# Side-chain changes in a nanobody modelled against Bm9328

The target was Bm9328, from Onchocercidae, with the sequence: MSEKNELCEKYRKFAVERLQSDYEEMIKAVNCIVDEVKEYETLLLFINKIKVLDSEEPLKTQTNIGKDIFCEAVIDKWDHVIVKLFDDIYAELTLERAEIFITKKIELLSERAAFYERETHAVRARIHLILSSVKQLESL

The starting binder was a nanobody (VHH), with the sequence: QVQLQESGGGLVQAGGSLRLSCVASGRDINIYSTVWFRQAPGKERKFVAAIGLYTTDYAESVKGRFTISRDNAKNTVHLQMNSLKPEDTAVYYCHSIPFGTGESYWGKGTQVTVSS

Predicted complex (target, then binder):
């Protein structure tokens, strides 16, 4: 009743309160990055469709390609798009430059998401190890 | 450099199924975006399906019948085509974007013929 019991409670509390919170914050970061990648992928697909299919019939689609990405809808041809660079900063780019920028942005964001995913796995493994160790000690 | 090879085309009866593959070859390629297009004789190339890291999309004419998927271990994208109709007859092309190059690539196409 016993320094063992105090030590077990200390480690259980650390795992539940600190490490679990860190895990949850990192998961939120991954989800935000994934959501941003999805928005860029939607715009990239739109660009690829209009570049390949822009021949004899003009595109007659009004597109809201994302919450903050909206092309001027009633245009006979599409040769520019508005692209989010970061935060609330946007630029008007040609289709070719937009494709290059978006491709690079997706690559960088996916590398960042992969880093956080590895970190979340490490933290989760540490939580499991601590809790398993505490449970073993409690049963002695 | 990077080369894309489509396969899995052929002749099939209406209502049948085919599975197309788009395989990327080259040193250390990691494909993250692939779009399938098709072109019937005398017609314009049309969008069929697309897959990115987290998104998929389909033309309305193929929704529910076609499924796009990716096998990253083999650098391969598949297009499962079920309930095929004669209007699906076309040459199917894949268009893929690998990480690290900043360029995109086209395959040579594979013929799909659906007989009634």
């Amino acid at each position: 009743m016993s320094e063992k019991n105090e030590l077990c409670e200390k480690y259980r509390k650390f795992a539940v309160e600190r490490l679990q919170s860190d895990y949850e914050e990192m998961i939120k970061a991954v989800n935000c990055i994934v959501d941003e990648v999805k928005e860029y992928e939607t715009l990239l697909l739109f660009i690829n469709k209009i570049k390949v299919l822009d021949s004899e019939e003009p595109l007659k689609t009004q597109t809201n390609i994302g919450k903050d990405i909206f092309c001027e809808a009633v245009i006979d041809k599409w040769d520019h798009v508005i692209v989010k660079l970061f935060d609330d900063i946007y630029a008007e780019l040609t289709l070719e430059r937009a494709e290059i920028f978006i491709t690079k942005k997706i690559e960088l964001l996916s590398e960042r998401a992969a880093f956080y995913e590895r970190e979340t796995h490490a933290v989760r493994a540490r939580i499991h190890l601590i809790l398993s160790s505490v449970k073993q000690l409690e049963s002695l | 450099q990077v080369q894309l090879q489509e396969s899995g085309g052929g002749l099939v009866q209406a209502g049948g199924s085919l599975r197309l593959s788009c395989v990327a070859s080259g040193r250390d390629i990691n494909i993250y975006s692939t779009v399938w297009f098709r072109q019937a004789p005398g017609k314009e190339r049309k969008f069929v399906a697309a897959i990115g890291l987290y998104t998929t999309d389909y033309a309305e004419s193929v929704k529910g019948r076609f499924t796009i998927s990716r096998d990253n271990a083999k650098n391969t994208v598949h297009l499962q085509m079920n309930s095929l109709k004669p209007e699906d007859t076309a040459v199917y092309y894949c268009h893929s974007i690998p990480f690290g190059t900043g360029e995109s690539y086209w395959g040579k196409g594979t013929q799909v013929t659906v007989s009634s």

The site was largely helical, formed by two stretches of the target, V34 to E57 and E99 to A113. In the starting model, the binder's CDR2 lay against target V34, V37, K38 and E41, while CDR1 and CDR3 reached target T103, I106 and E107. Framework residues covered target K49 and V52. Residues are numbered sequentially along each chain, without an antibody numbering scheme.

All structures and binding effects described here were computed, and none was measured. Each trial was built on, and compared with, the best design up to that point, called the parent sequence.

## 1. Y32→A + G52→E

Combining Y32→A in CDR1 with G52→E in CDR2 was predicted to be very harmful. Binder Y32 had rested on target L44, T103 and I106 and hydrogen-bonded to T103, while binder G52 had just grazed target E41. The variant could not be placed reliably. Loss of the ring's packing and repulsion between two glutamates were both plausible causes, but the trial did not separate them.

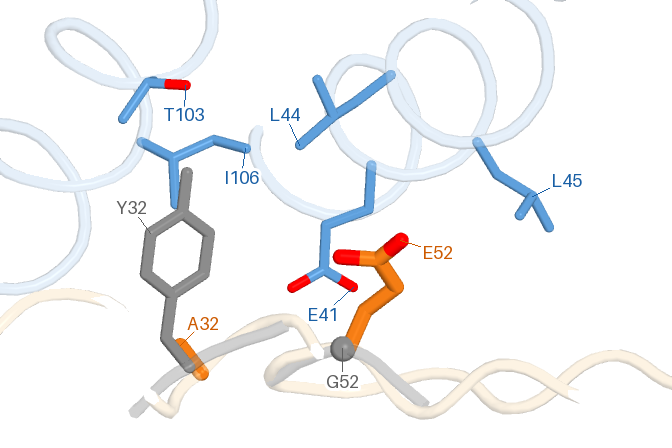
Y32→A + G52→E laid onto the parent's pose near target E41, L44, T103 and I106, with old side chains gray, new ones orange and target residues blue. The close-ups each come from a single predicted structure, whose polar contacts are dashed; the text follows the consensus of the predictions, so the two can differ.

## 2. L53→G + Y54→H

Predicted affinity fell with the CDR2 changes L53→G + Y54→H. Both original residues had made backbone hydrogen bonds to target E41, and the tyrosine had lain against target V34, V37 and K38. No dependable arrangement emerged for the variant. Glycine may have loosened the loop, or the smaller, more polar histidine ring may have covered the valines less well.

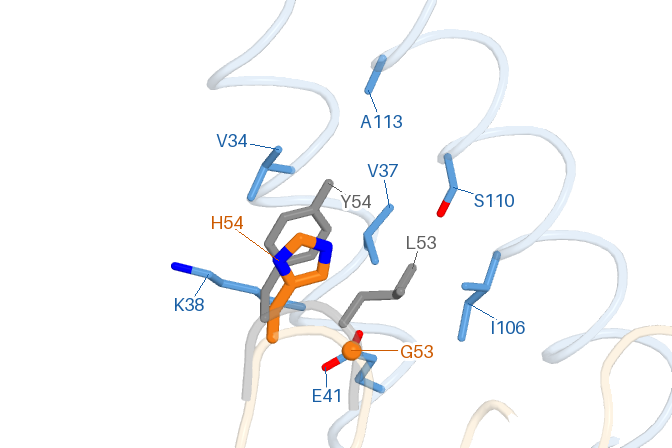
L53→G + Y54→H, with target residues including V34, V37, K38 and E41.

## 3. I31→L

The CDR1 change I31→L was expected to enhance affinity and entered the parent sequence. Neither residue kept steady contact with the target, but the interface shifted elsewhere. Binder V35, I97 and F99 gained packing against target N48, E99 and T103, respectively, while binder A50 drew away from target L45 and binder T55 from target K38. The benefit was presumably indirect, perhaps because leucine's different branching altered how the loop sat.

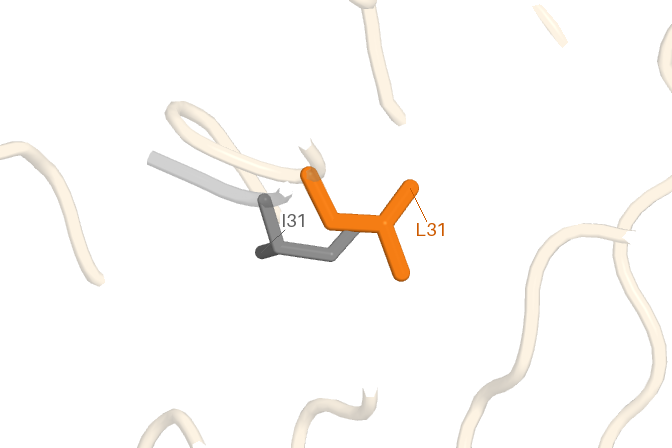
I31→L, with no target residue close enough to be drawn.

## 4. Y32→D + L53→K

The calculation strongly disfavored Y32→D + L53→K. In the parent, binder Y32 had contacted target E41, L44, T103 and I106, and the backbone of binder L53 had bonded to target E41. The variant's position was uncertain. Aspartate probably suited a partly nonpolar patch beside a glutamate poorly, although the lysine could also have been responsible.

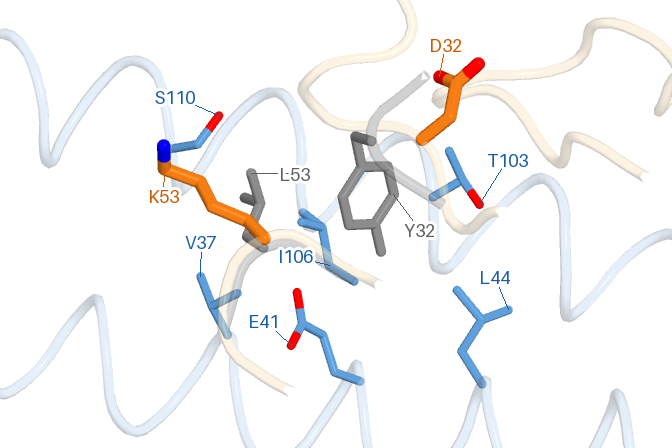
Y32→D + L53→K laid onto the parent's pose, near target V37, E41, L44, T103, I106 and S110.

## 5. Y54→D

With Y54→D alone, predicted affinity fell sharply. The tyrosine had covered target V34, V37 and K38, and the variant yielded no trustworthy complex. Although a target lysine might seem to invite an acid, its hydrocarbon stem and the adjacent valines offer a largely nonpolar surface. Aspartate probably left this uncovered while bringing negative charge near target E41.

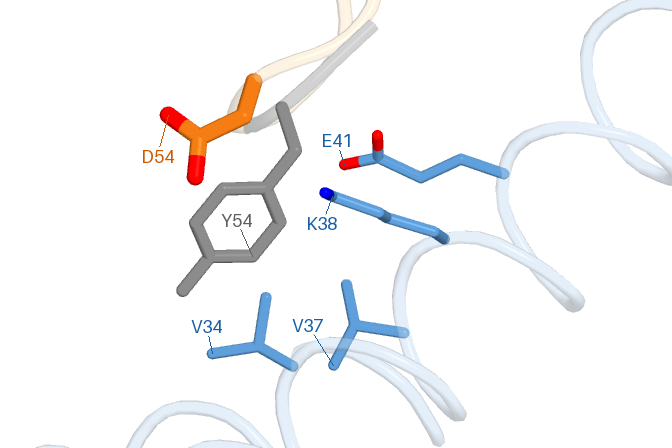
Y54→D laid onto the parent's pose, beside target V34, V37, K38 and E41.

## 6. T56→V + G102→R

The variant carrying T56→V in CDR2 and G102→R in CDR3 was inferior by the score. Binder position 56 lost a glancing contact with target L45, and the arginine, like the glycine, only brushed target I100. Binder Y32 also lost its packing against target T103. This suggested a small displacement of the loops, which could not be assigned to either change.

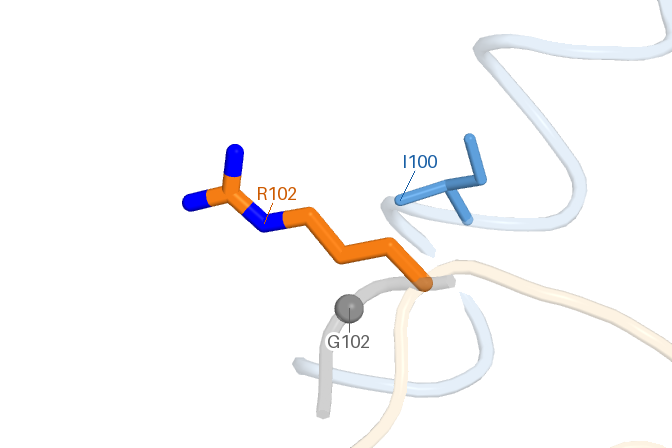
G102→R beside target I100.

## 7. L53→N

On its own, L53→N was expected to reduce affinity greatly. The leucine's only steady contact had been a backbone hydrogen bond to target E41, which asparagine could in principle retain, yet the variant had no well-defined placement. The contacts therefore did not explain the loss. Leucine may have helped CDR2 hold the shape that presented its backbone to the target.

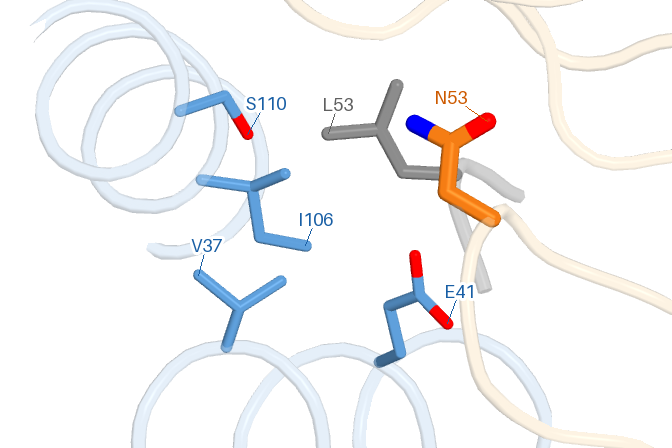
L53→N, with target V37, E41, I106 and S110.

## 8. Y54→Q

Y54→Q was far inferior to the parent sequence by the score. Glutamine nevertheless kept the contacts with target V34, V37 and K38 and the backbone bond to target E41, although binder T55 no longer packed against that glutamate. Reaching the same residues was apparently insufficient. A flexible, polar side chain probably buried this surface less effectively than a broad, rigid ring.

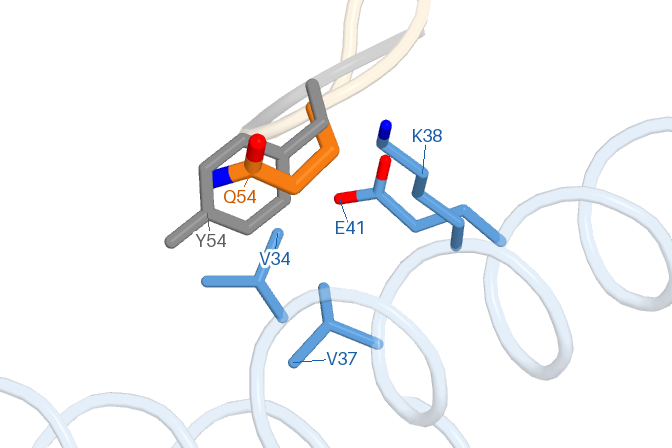
Y54→Q, with target V34, V37, K38 and E41.

## 9. S33→Q

Predicted affinity rose with S33→Q in CDR1, and the change was carried forward. Serine had scarcely reached target L44. Glutamine lay against target L44 and L45 and hydrogen-bonded to target N48 and to the backbone of target E41 and L45. Binder V35, F47 and A50 also closed onto target L45, while binder V35 left target N48 and binder G100 lost its backbone bond to target E107. The longer side chain appeared to fill a gap, with its stem against the leucines and its tip free to form hydrogen bonds.

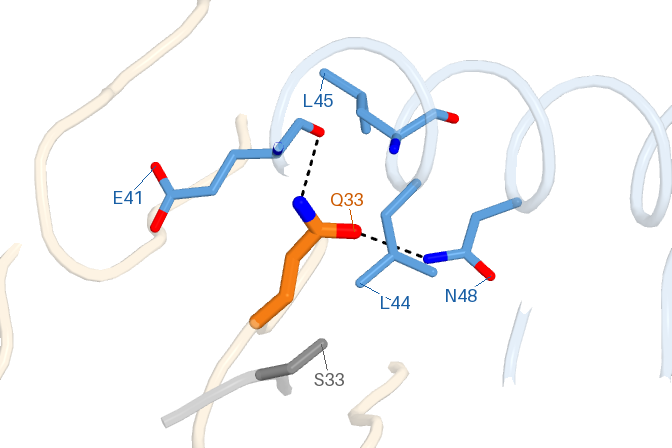
S33→Q, with target E41, L44, L45 and N48.

## 10. G100→K

The CDR3 change G100→K was predicted to be harmless, but offered no gain and was not retained. Glycine had made marginal contact with target E107, and lysine merely skimmed target K104 and E107 without forming a salt bridge. Binder F99 lost contact with target I106. An opposite charge nearby did not seem enough to secure the lysine.

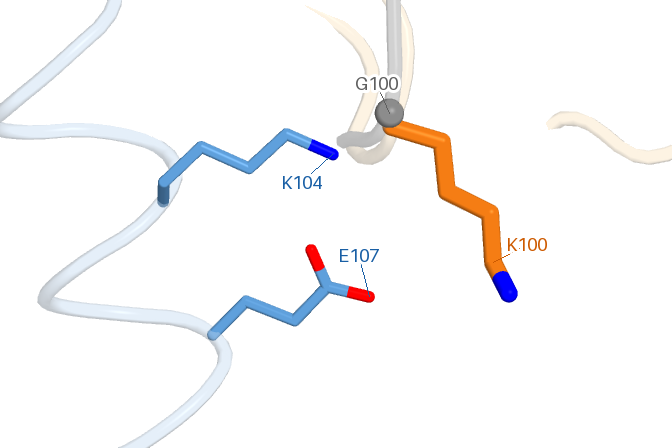
G100→K, with target K104 and E107.

## 11. T55→E

T55→E in CDR2 was disfavored by the calculation. Threonine had packed against target K38 and E41 and bonded to the latter through both backbone and side chain. Glutamate kept the lysine contact and the backbone bond but lost the rest. The likely cost was the exchange of a hydroxyl that donated a hydrogen bond to target E41 for a carboxylate that could not.

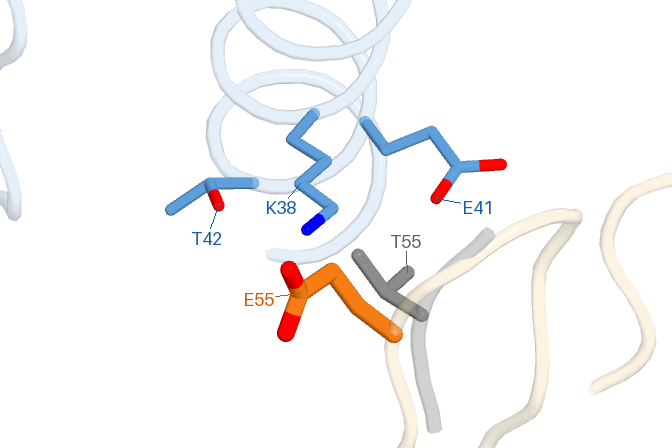
T55→E, with target K38, E41 and T42.

## 12. S104→E

Predicted affinity was essentially unchanged by S104→E in CDR3, so the parent sequence stood. Serine had no persistent target contact. Glutamate formed a salt bridge with target K51 but also approached target E99, and the attraction and repulsion may have cancelled.

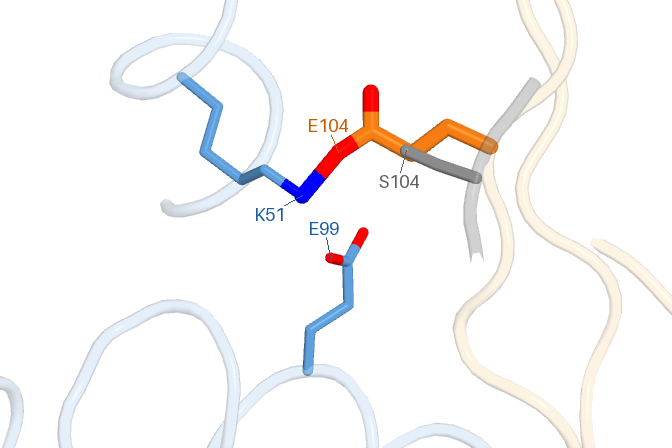
S104→E, with target K51 and E99.

## 13. G100→P

G100→P was about level with the parent sequence by the score and was set aside. The glycine's faint contact with target E107 disappeared, and proline made no lasting contact of its own. In this parent, the position seemed peripheral enough to accept either a rigid proline or a long lysine.

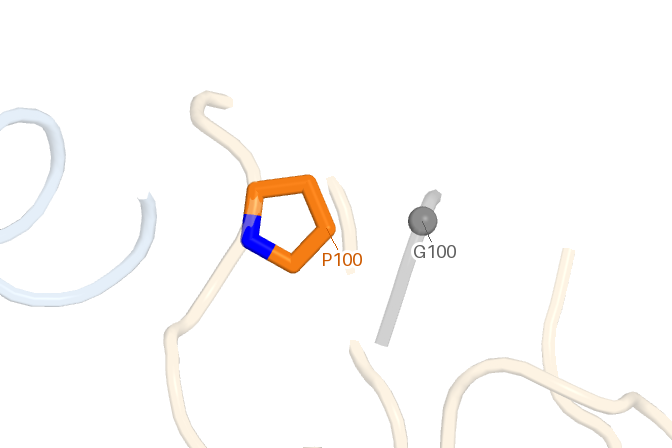
G100→P, with the old binder laid onto the new pose and no target residue close enough to be drawn.

## 14. Y54→N + T55→H

A large fall in predicted affinity followed Y54→N + T55→H. The original pair had covered target V34, V37 and K38 and held target E41 through backbone and hydroxyl hydrogen bonds. The variant found no convincing placement. Losing either the tyrosine ring or the threonine hydroxyl could have contributed, in keeping with the earlier single changes at these positions.

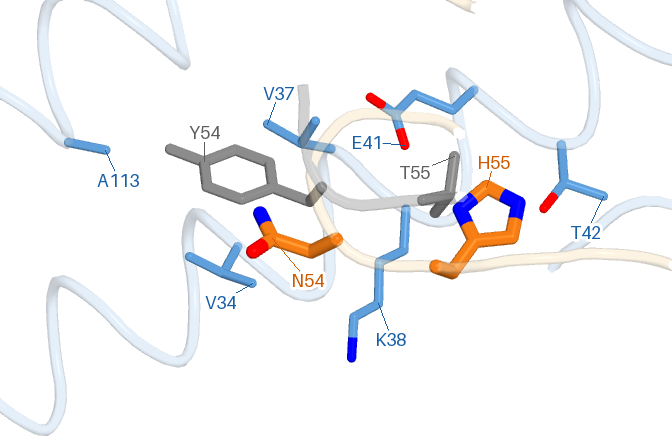
Y54→N + T55→H, with target residues including V34, V37, K38 and E41.

## 15. F99→I

The calculation was indifferent to F99→I in CDR3, and phenylalanine stayed in the parent sequence. The ring had contacted target I106 and E107, whereas isoleucine reached only E107. Phenylalanine's contact with target I106 thus appeared to contribute little.

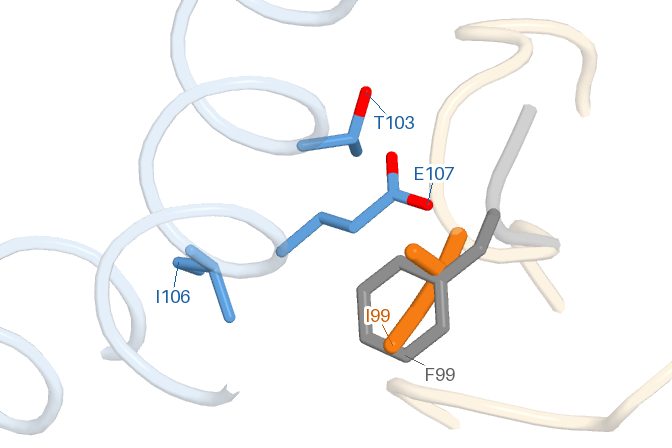
F99→I, with target T103, I106 and E107.

## 16. P98→V + F99→Y

Together, P98→V + F99→Y were predicted to be helpful, and both joined the parent sequence. Valine, like proline, only grazed target T103. Where phenylalanine had contacted target I106 and E107, tyrosine settled against target E41, L44, T103 and I106 and hydrogen-bonded to E41. The backbones of binder G100 and G102 gained hydrogen bonds to target T103, and binder Y32 gave up target L44 and I106.

CDR3 thus appeared to take over part of the surface held by CDR1. The tyrosine hydroxyl may have anchored the ring, and removing proline may have freed the loop to move, but neither change was tested alone.

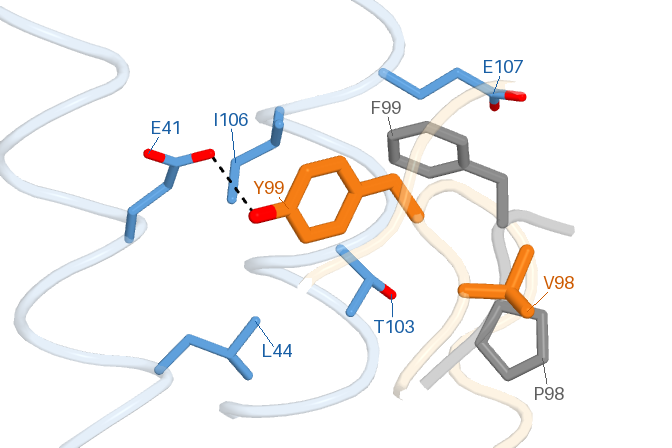
P98→V + F99→Y, with target E41, L44, T103, I106 and E107.

## 17. Q33→R

Q33→R left predicted affinity about the same and was not adopted. Arginine reproduced the glutamine's packing against target L44 and L45 and its hydrogen bond to the backbone of target E41. Elsewhere, binder D57 lost its salt bridge to target K49, and binder Y99 lost contact with target L44. Length and a hydrogen-bond donor seemed to matter more than charge at binder position 33.

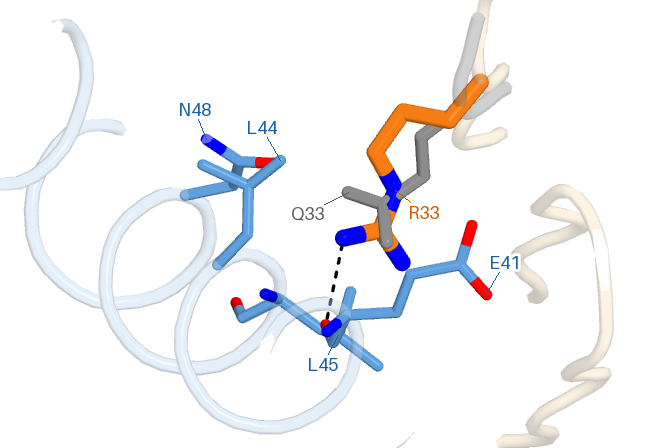
Q33→R, with target E41, L44, L45 and N48.

## The resulting design and the preferences of the site

The best design carried I31→L + S33→Q + P98→V + F99→Y. It was far superior to the starting nanobody by the score, and its interface was modelled with confidence.

Its sequence was: QVQLQESGGGLVQAGGSLRLSCVASGRDINLYQTVWFRQAPGKERKFVAAIGLYTTDYAESVKGRFTISRDNAKNTVHLQMNSLKPEDTAVYYCHSIVYGTGESYWGKGTQVTVSS

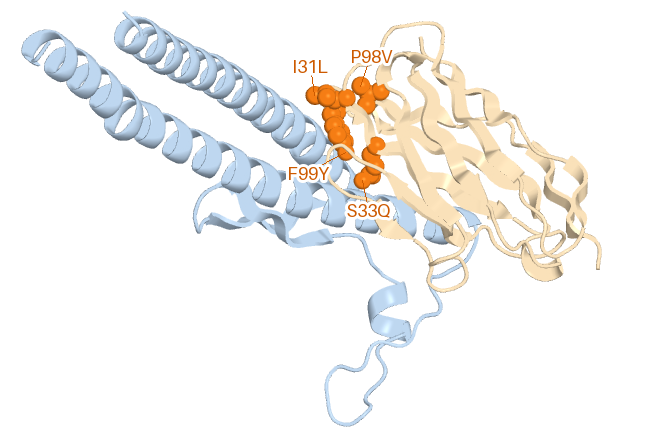
The final complex, with the target pale blue, the binder pale orange and the side chains that differ from the start shown as orange spheres.

The predictions favored a binder that surrounded target E41 with hydrogen-bond donors and covered the nonpolar surface on either side. In CDR2, this meant leucine at position 53, a tyrosine ring at 54 over target V34, V37 and K38, and a threonine hydroxyl at 55, with all three backbones bonded to target E41. In CDR1, they favored leucine at 31, apparently indirectly, and a long side chain with a donor tip at 33, against target L44 and L45. In CDR3, they favored V98 together with Y99, whose ring spanned both stretches of the site. Binder F37, R45 and W106 against target V52, and binder F47 and D57 against target L45 and K49, extended the interface but were never varied.

The calculation disfavored every replacement tried at binder positions 53 to 55, notably asparagine at 53, smaller polar residues at 54 and an acid at 55. It also disfavored T56→V + G102→R and both variants lacking binder Y32, although that residue was never changed alone. Charges added at the peripheral binder positions 100 and 104 brought no predicted benefit.